Client: How does a binder grip exposed strands where lysines and acidic side chains sit among small hydrophobic patches? My target is a bacterial DUF2442 domain-containing protein, and my binder is a nanobody.

Target: MLLEVKSAKYDKKYRIALCFNDGYEAMIDLENILMNESRSVFQPLRSQEYFKTFSVKFNTICWDNEADFAPEFLYDLAKNSSLRR

Starting nanobody: QVQLVESGGGLVQAGGSLRLSCAASGITFSNSWMAWYRQDPGKQRALVARIFTSGIITYDDSVKGRFTISRDNAKNTVHLQMNSLKPEDTAVYYCNAFLLDTNEDYWGQGTQVTVSS

In silico complex, binder last:
Amino acid sequence: MLLEVKSAKYDKKYRIALCFNDGYEAMIDLENILMNESRSVFQPLRSQEYFKTFSVKFNTICWDNEADFAPEFLYDLAKNSSLRR
Amino acid sequence: QVQLVESGGGLVQAGGSLRLSCAASGITFSNSWMAWYRQDPGKQRALVARIFTSGIITYDDSVKGRFTISRDNAKNTVHLQMNSLKPEDTAVYYCNAFLLDTNEDYWGQGTQVTVSS
């Protein structure tokens, strides 16, 4: 099954609540990813006002400047950083 | 038509407790993320607690251990149990529903919580 982001809601700072097409729900935090990312397309996302303008398109979260994240990346981030132990 | 009706706000002394309730109608409640937000004068609404459809819960760090969010899908209600209240908890609290089918937000009219020292 190909992973897809079904729903997403901005919470605060760089945190986004996600629901995937397999029903998995999680809060992710992209702060560390964005602060360590050097690629130019991601630099505007460091602004929280721009970051929160994402939308769900093409089965993932996307910004108007064409920045996006692979659903598999988001899923792995959620699984590794939140409720695991 | 979507309606979210908050209740349970009021004036309480520091160290006291309040229980906020939100009754929802006109939405597919079981397929909605439910949350409580607060708003301070001159500021944007801020997430206090969210409960996902799966029952997973997230809290703002300032309220962890003191506040508990819960939902009752049979009654279409969400609650916020607020314990060990502090004066800095004073704010207008809003019930929020985020519908997973439409990615749309709905908001209640808000309930005032005032914590006196």
């Amino acid at each position: 099954m190909l992973l897809e982001v079904k729903s997403a809601k901005y919470d605060k700072k760089y945190r986004i609540a996600l629901c995937f097409n397999d029903g998995y729900e999680a809060m992710i935090d992209l702060e560390n990813i964005l602060m360590n990312e050097s690629r130019s397309v991601f630099q505007p996302l460091r602004s929280q006002e721009y970051f929160k303008t994402f939308s769900v398109k093409f089965n993932t979260i996307c910004w108007d400047n064409e920045a996006d994240f692979a659903p598999e990346f988001l899923y792995d981030l959620a699984k590794n950083s939140s409720l695991r132990r | 038509q979507v309606q979210l009706v908050e209740s349970g706000g009021g004036l309480v002394q520091a160290g006291g407790s309040l229980r906020l309730s939100c009754a929802a109608s006109g939405i597919t409640f079981s397929n909605s993320w439910m949350a409580w937000y607060r708003q301070d004068p001159g500021k944007q609404r801020a997430l206090v607690a969210r409960i996902f459809t799966s029952g997973i819960i997230t809290y703002d760090d300032s309220v962890k251990g003191r506040f508990t969010i819960s939902r009752d899908n049979a009654k279409n209600t969400v609650h916020l149990q607020m314990n060990s209240l502090k004066p800095e908890d004073t704010a207008v609290y809003y019930c929020n529903a985020f519908l997973l089918d439409t990615n749309e937000d709905y908001w209640g009219q808000g309930t005032q919580v005032t914590v006196s020292s």

Consultant: It has to cover nonpolar surface while giving nearby charges a partner or access to water. All structures and binding effects discussed here are computed, not measured. Numbering is sequential along each chain, not by an antibody scheme. Each step is compared with the reference, the best design so far.

Client: What does F98Y+D105K do in CDR3?

Consultant: Predicted affinity decreases. Binder D105 forms a salt bridge with target K9, whereas lysine puts a like charge there, probably causing repulsion. The ring at 98 also shifts its contact from target K9 to S7.

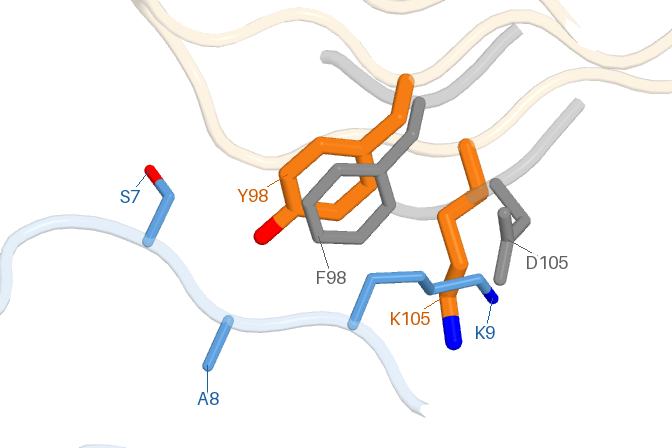
F98Y+D105K beside target S7, A8 and K9, with old side chains gray, new ones orange and target residues blue. Only one of the repeated predictions is pictured each time, with dashes for its possible hydrogen bonds; the discussion ignores those that don't recur across predictions.

Client: And T58F+D105W?

Consultant: The modelled interface deteriorates sharply. The pair replaces a threonine resting against target M27 and the aspartate paired with target K9. No reliable pose emerges, so the new contacts are unknown.

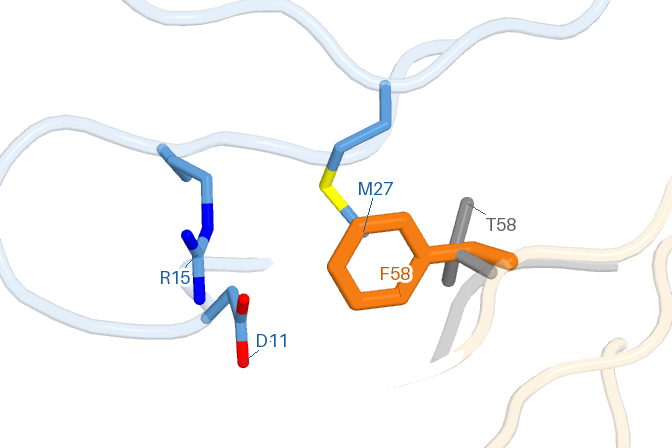
T58F with target D11, R15 and M27.

Client: What about F52N+N96L?

Consultant: This is predicted to weaken binding greatly. In CDR2, N52 hydrogen-bonds to target E25 but gives up phenylalanine's contact with A17, while binder S54 loses its bonds to E25. Position 96 only grazes target K9 either way, so CDR2 seems the likelier cause.

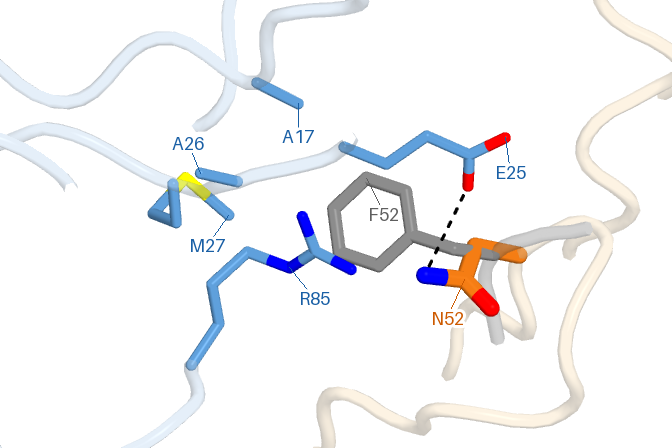
F52N near target A17, E25 and M27.

Client: How does I56N+D105L fare?

Consultant: The modelled interface deteriorates. L105 lies against target K9 but cannot pair with its charge, a plausible cost. N56 loses isoleucine's faint contact with target E25.

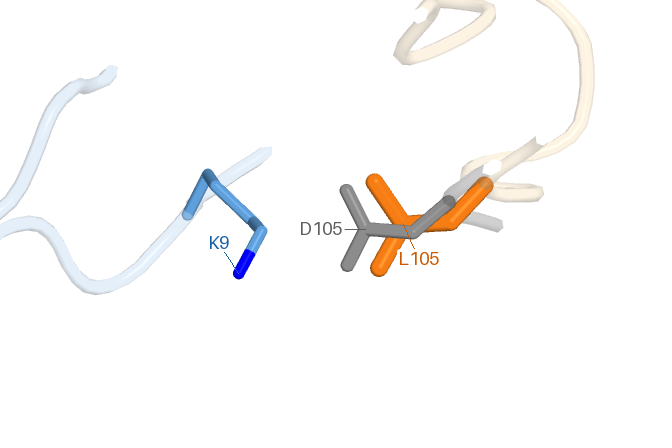
D105L beside target K9.

Client: What happens with F52L+I56F?

Consultant: Predicted affinity increases, and this becomes the reference. L52 keeps contact with target E25 but leaves A17, while F56 reaches target M27, whose thioether suits an aromatic neighbour. New hydrogen bonds may contribute too, from binder R50 to the target Y10 backbone and from binder T58 to target D11.

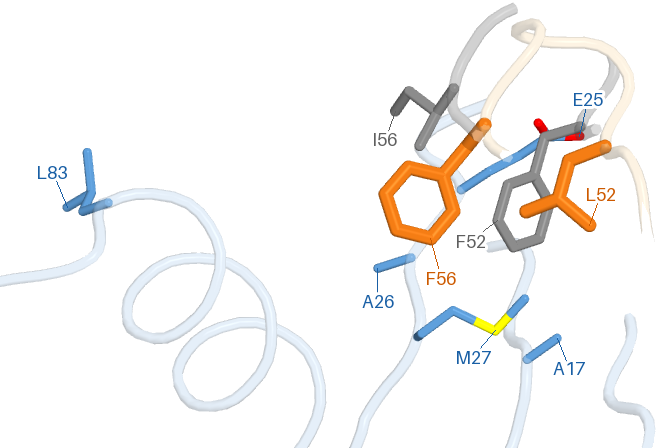
F52L+I56F near target A17, E25 and M27.

Client: From there, F98I+N103T?

Consultant: Predicted affinity decreases steeply. In the reference, F98 covers target S7 and K9, and N103 hydrogen-bonds to target S7 and the K6 backbone. The variant cannot be placed reliably, and neither mutation can be singled out.

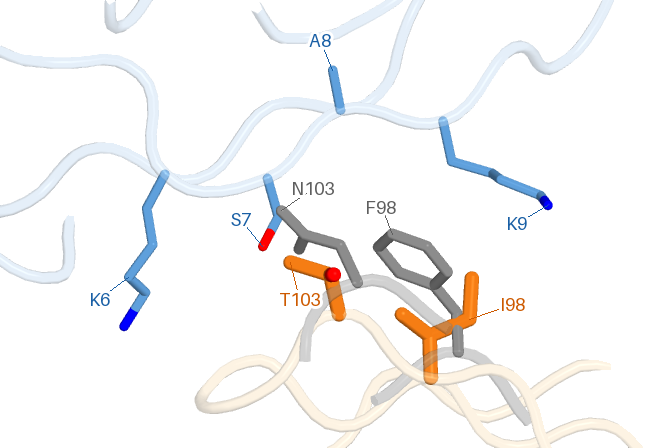
F98I+N103T along target K6 to K9.

Client: And S54N+F56I?

Consultant: The modelled interface improves, so both carry forward. N54 replaces serine's bonds to target E25 with one to that residue's backbone, and binder T53 settles against E25. Restoring I56 gives up most of the contact with target M27, so the contacts do not clearly explain the gain.

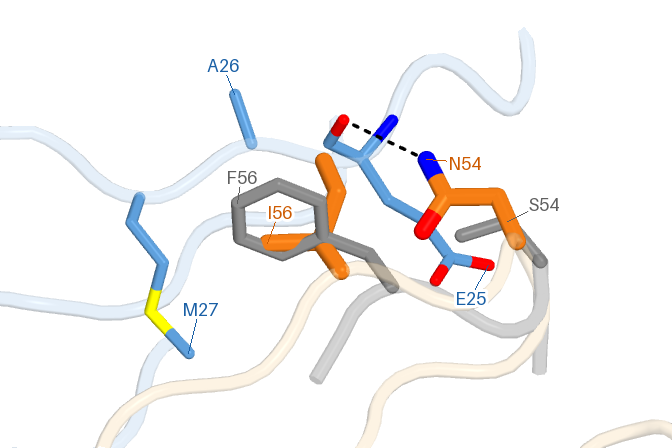
S54N+F56I with target E25, A26 and M27.

Client: What does F98E+D105E do?

Consultant: It is predicted to weaken binding substantially. Both glutamates form salt bridges with target K9, but position 98 leaves target S7 and binder L100 leaves target C19. Extra charge pairing apparently cannot replace that packing.

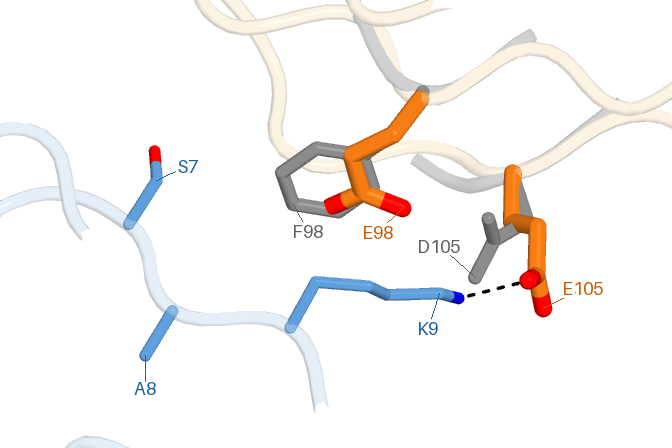
F98E+D105E beside target S7, A8 and K9.

Client: How about N31R+T58S?

Consultant: This step is predicted to strengthen binding and becomes the reference. S58 trades threonine's packing against target D11 and M27 for a hydrogen bond to D11, and the binder Y59 backbone gains one to target R15. Position 31 has no stable contact before or after, which suggests serine matters more, though it is not isolated.

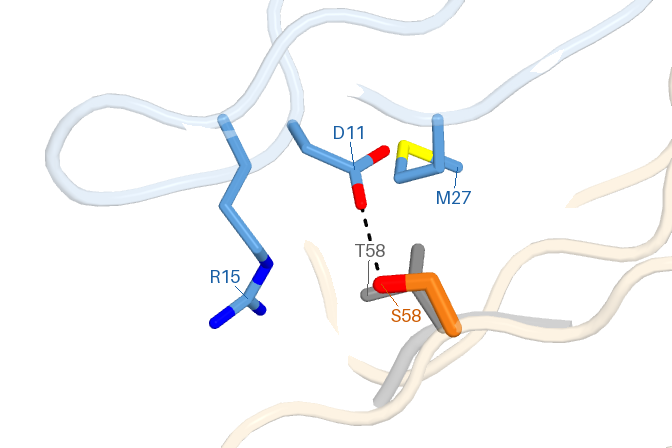
T58S with target D11, R15 and M27.

Client: What follows from L52I+Y59D?

Consultant: Predicted affinity decreases. I52 sits more snugly against target E25 and M27, but position 59 loses its backbone bond to target R15, and binder N54 its bond to E25. Those losses may outweigh the added packing.

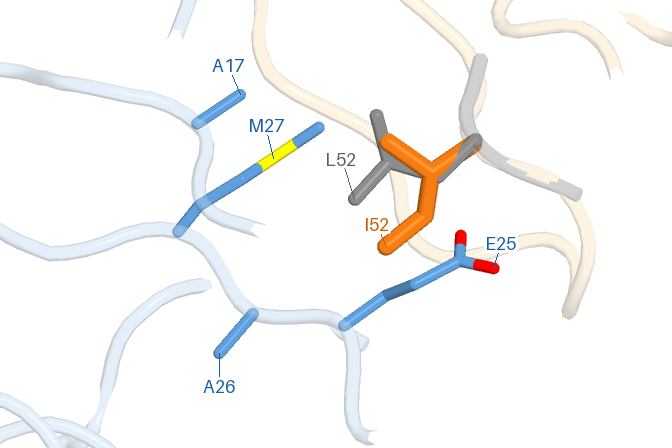
L52I near target A17, E25 and M27.

Client: And S58K+L100I?

Consultant: The modelled interface deteriorates markedly. K58 abandons the bond to target D11 and brings positive charge near target R15, which is probably unfavorable. I100 exchanges contact with target C19 for a backbone bond to S7, and binder R50 and Y59 lose hydrogen bonds.

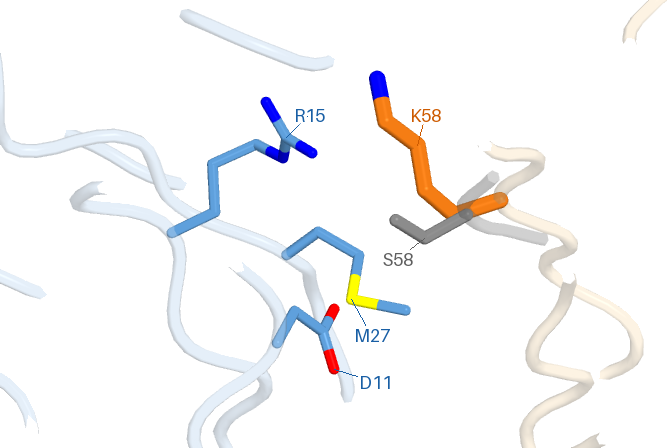
S58K with target D11, R15 and M27.

Client: What about W33H+F98W?

Consultant: Predicted affinity decreases sharply. W33 in CDR1 spans target K9, A17, L18 and C19 and hydrogen-bonds to E25. Histidine probably covers less, and tryptophan may not fit where F98 meets target S7 and K9, but there is no dependable pose to confirm either idea.

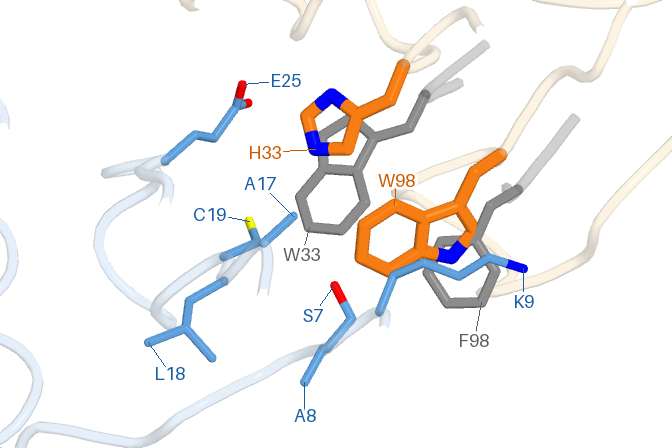
W33H+F98W among target S7, K9, A17, C19 and E25.

Client: How does N54Y+S58F compare?

Consultant: It is predicted to weaken binding. Y54 merely brushes target E25, losing asparagine's bond. F58 lies against target D11, R15 and M27 but lacks serine's hydroxyl, and binder Y59 loses its bond to R15. Bulk seems a poor substitute for these polar links.

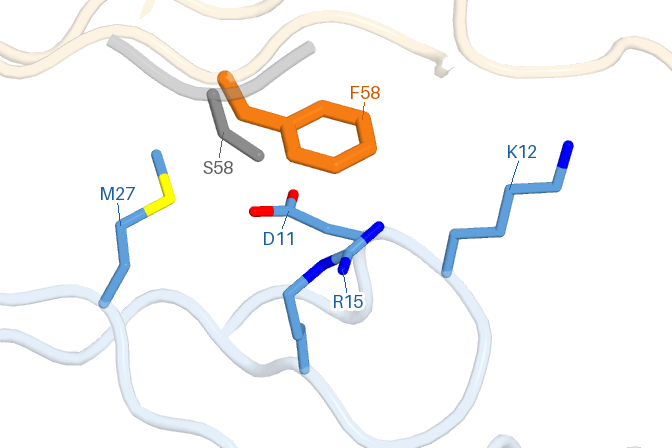
S58F with target D11, K12, R15 and M27.

Client: And S58W+L100K?

Consultant: The modelled interface deteriorates severely. K100 retains contact with target C19 and adds a salt bridge to E25. However, W58 rests against target K12, R15 and M27 without bonding to D11, and binder R50 and Y59 lose hydrogen bonds. The large ring may displace that network.

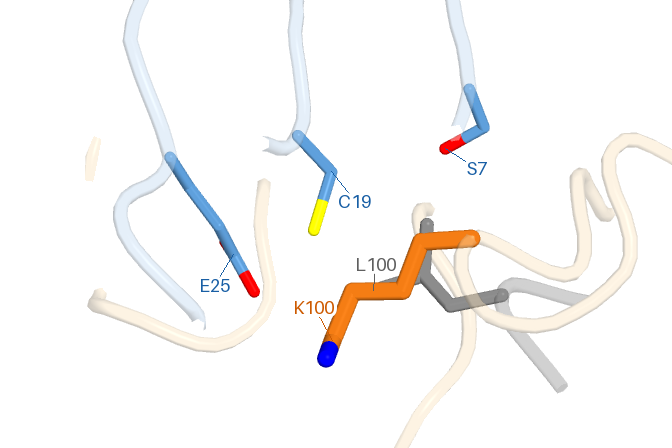
L100K beside target S7, C19 and E25.

Client: What happens with F98L+L100G?

Consultant: Predicted affinity decreases greatly. L98 still meets target K9 but no longer S7. G100 gains a backbone bond to target S7 yet has no side chain to cover C19. Reduced nonpolar coverage is a likely explanation.

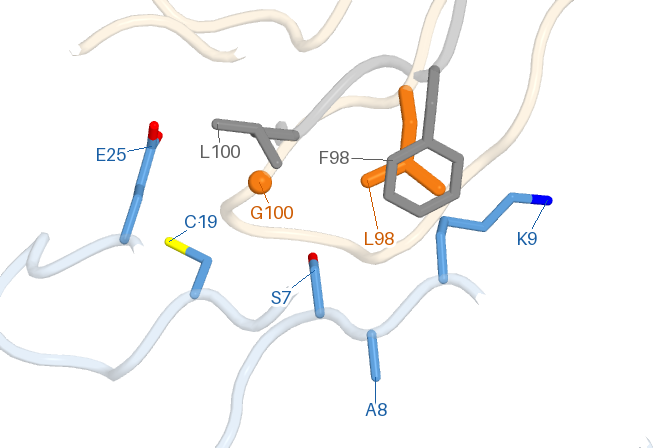
F98L+L100G near target S7, K9 and C19.

Client: What about W33H+F98D?

Consultant: This pair is predicted to weaken binding drastically. It replaces both aromatic side chains that touch target K9. Aspartate could in principle pair with that lysine, but no trustworthy pose shows what the new residues do.

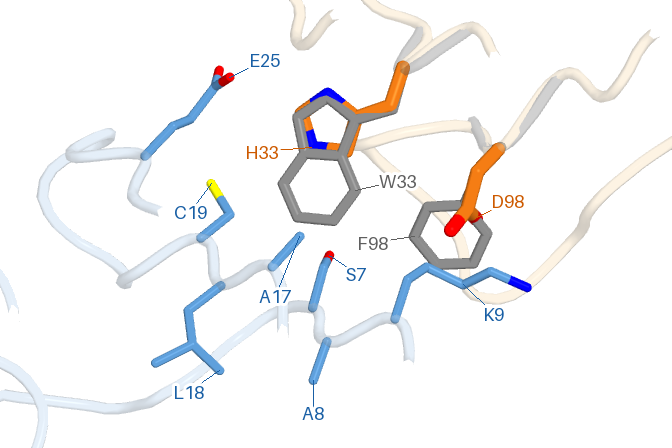
W33H+F98D laid onto the reference pose, near target S7, K9, A17, C19 and E25.

Client: And L52A+N103R?

Consultant: The modelled interface deteriorates. R103 keeps the bond to the target K6 backbone and reaches target V56, but loses asparagine's hold on S7. Position 52 makes only light contact either way, though binder N54 and Y59 lose hydrogen bonds, so either mutation could contribute.

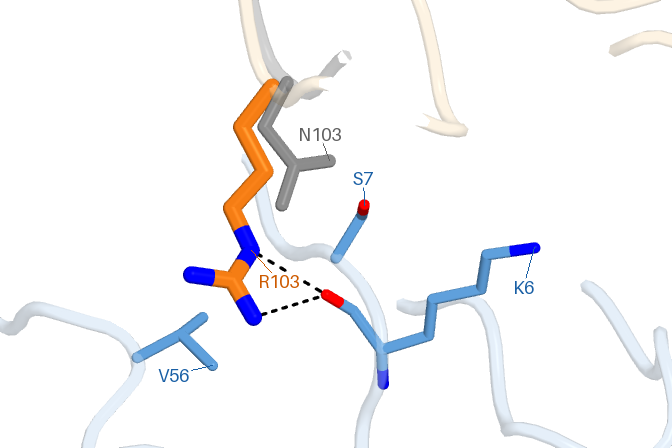
N103R with target K6, S7 and V56.

Client: How does N54Y+F98S fare?

Consultant: Predicted affinity decreases by a wide margin. Y54 leans on target E25 without bonding to its backbone, and S98 touches target K9 but not S7. Binder R50 also loses its salt bridge to target D11, suggesting a wider disturbance.

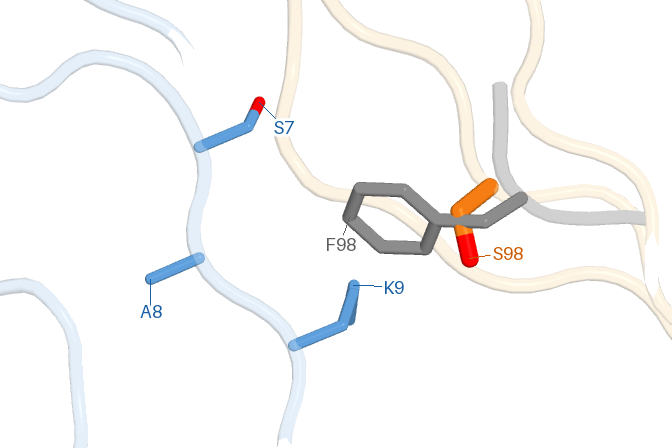
F98S beside target S7, A8 and K9.

Client: Which design is best overall?

Consultant: The one carrying N31R+F52L+S54N+T58S. Its predicted affinity is far above that of the start, and its interface is modelled with confidence.

Final nanobody: QVQLVESGGGLVQAGGSLRLSCAASGITFSRSWMAWYRQDPGKQRALVARILTNGIISYDDSVKGRFTISRDNAKNTVHLQMNSLKPEDTAVYYCNAFLLDTNEDYWGQGTQVTVSS

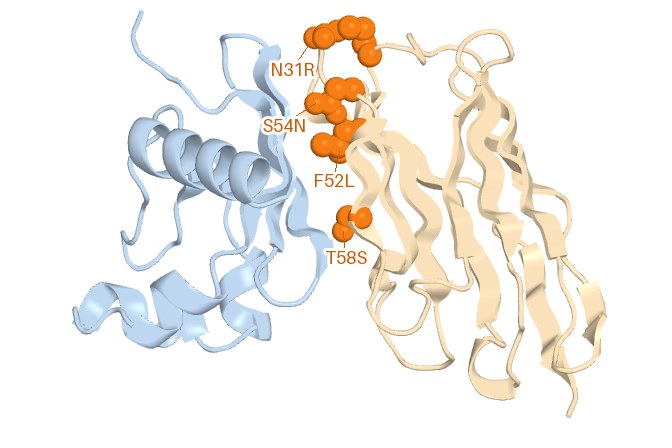
The final complex, with the target pale blue, the binder pale orange and side chains differing from the start as orange spheres.

Client: So what does this target want from a binder?

Consultant: Mutations come in pairs here, so individual preferences are inferences. The predictions favor a hydrophobic centre: W33 across target K9, A17, L18 and C19, F98 over target S7 and K9, and L100 against target C19. Every pair that replaces F98 lowers predicted affinity, even with another aromatic residue.

Around that centre, they favor well-placed polar groups. Binder T53 and N54 hydrogen-bond to target E25, and binder N103 to target K6 and S7. Acidic binder residues 105, 60 and 61 pair with target K9, K12 and K13, respectively. A small hydroxyl side chain at 58 suits target D11, alongside bonds from binder R50 to target Y10 and D11 and from the binder Y59 backbone to target R15.

They argue against bulk or positive charge at 58, removing the acid at 105, tyrosine at 54 and shrinking the central side chains. A new contact or salt bridge often fails to pay for the packing and hydrogen bonds lost with it.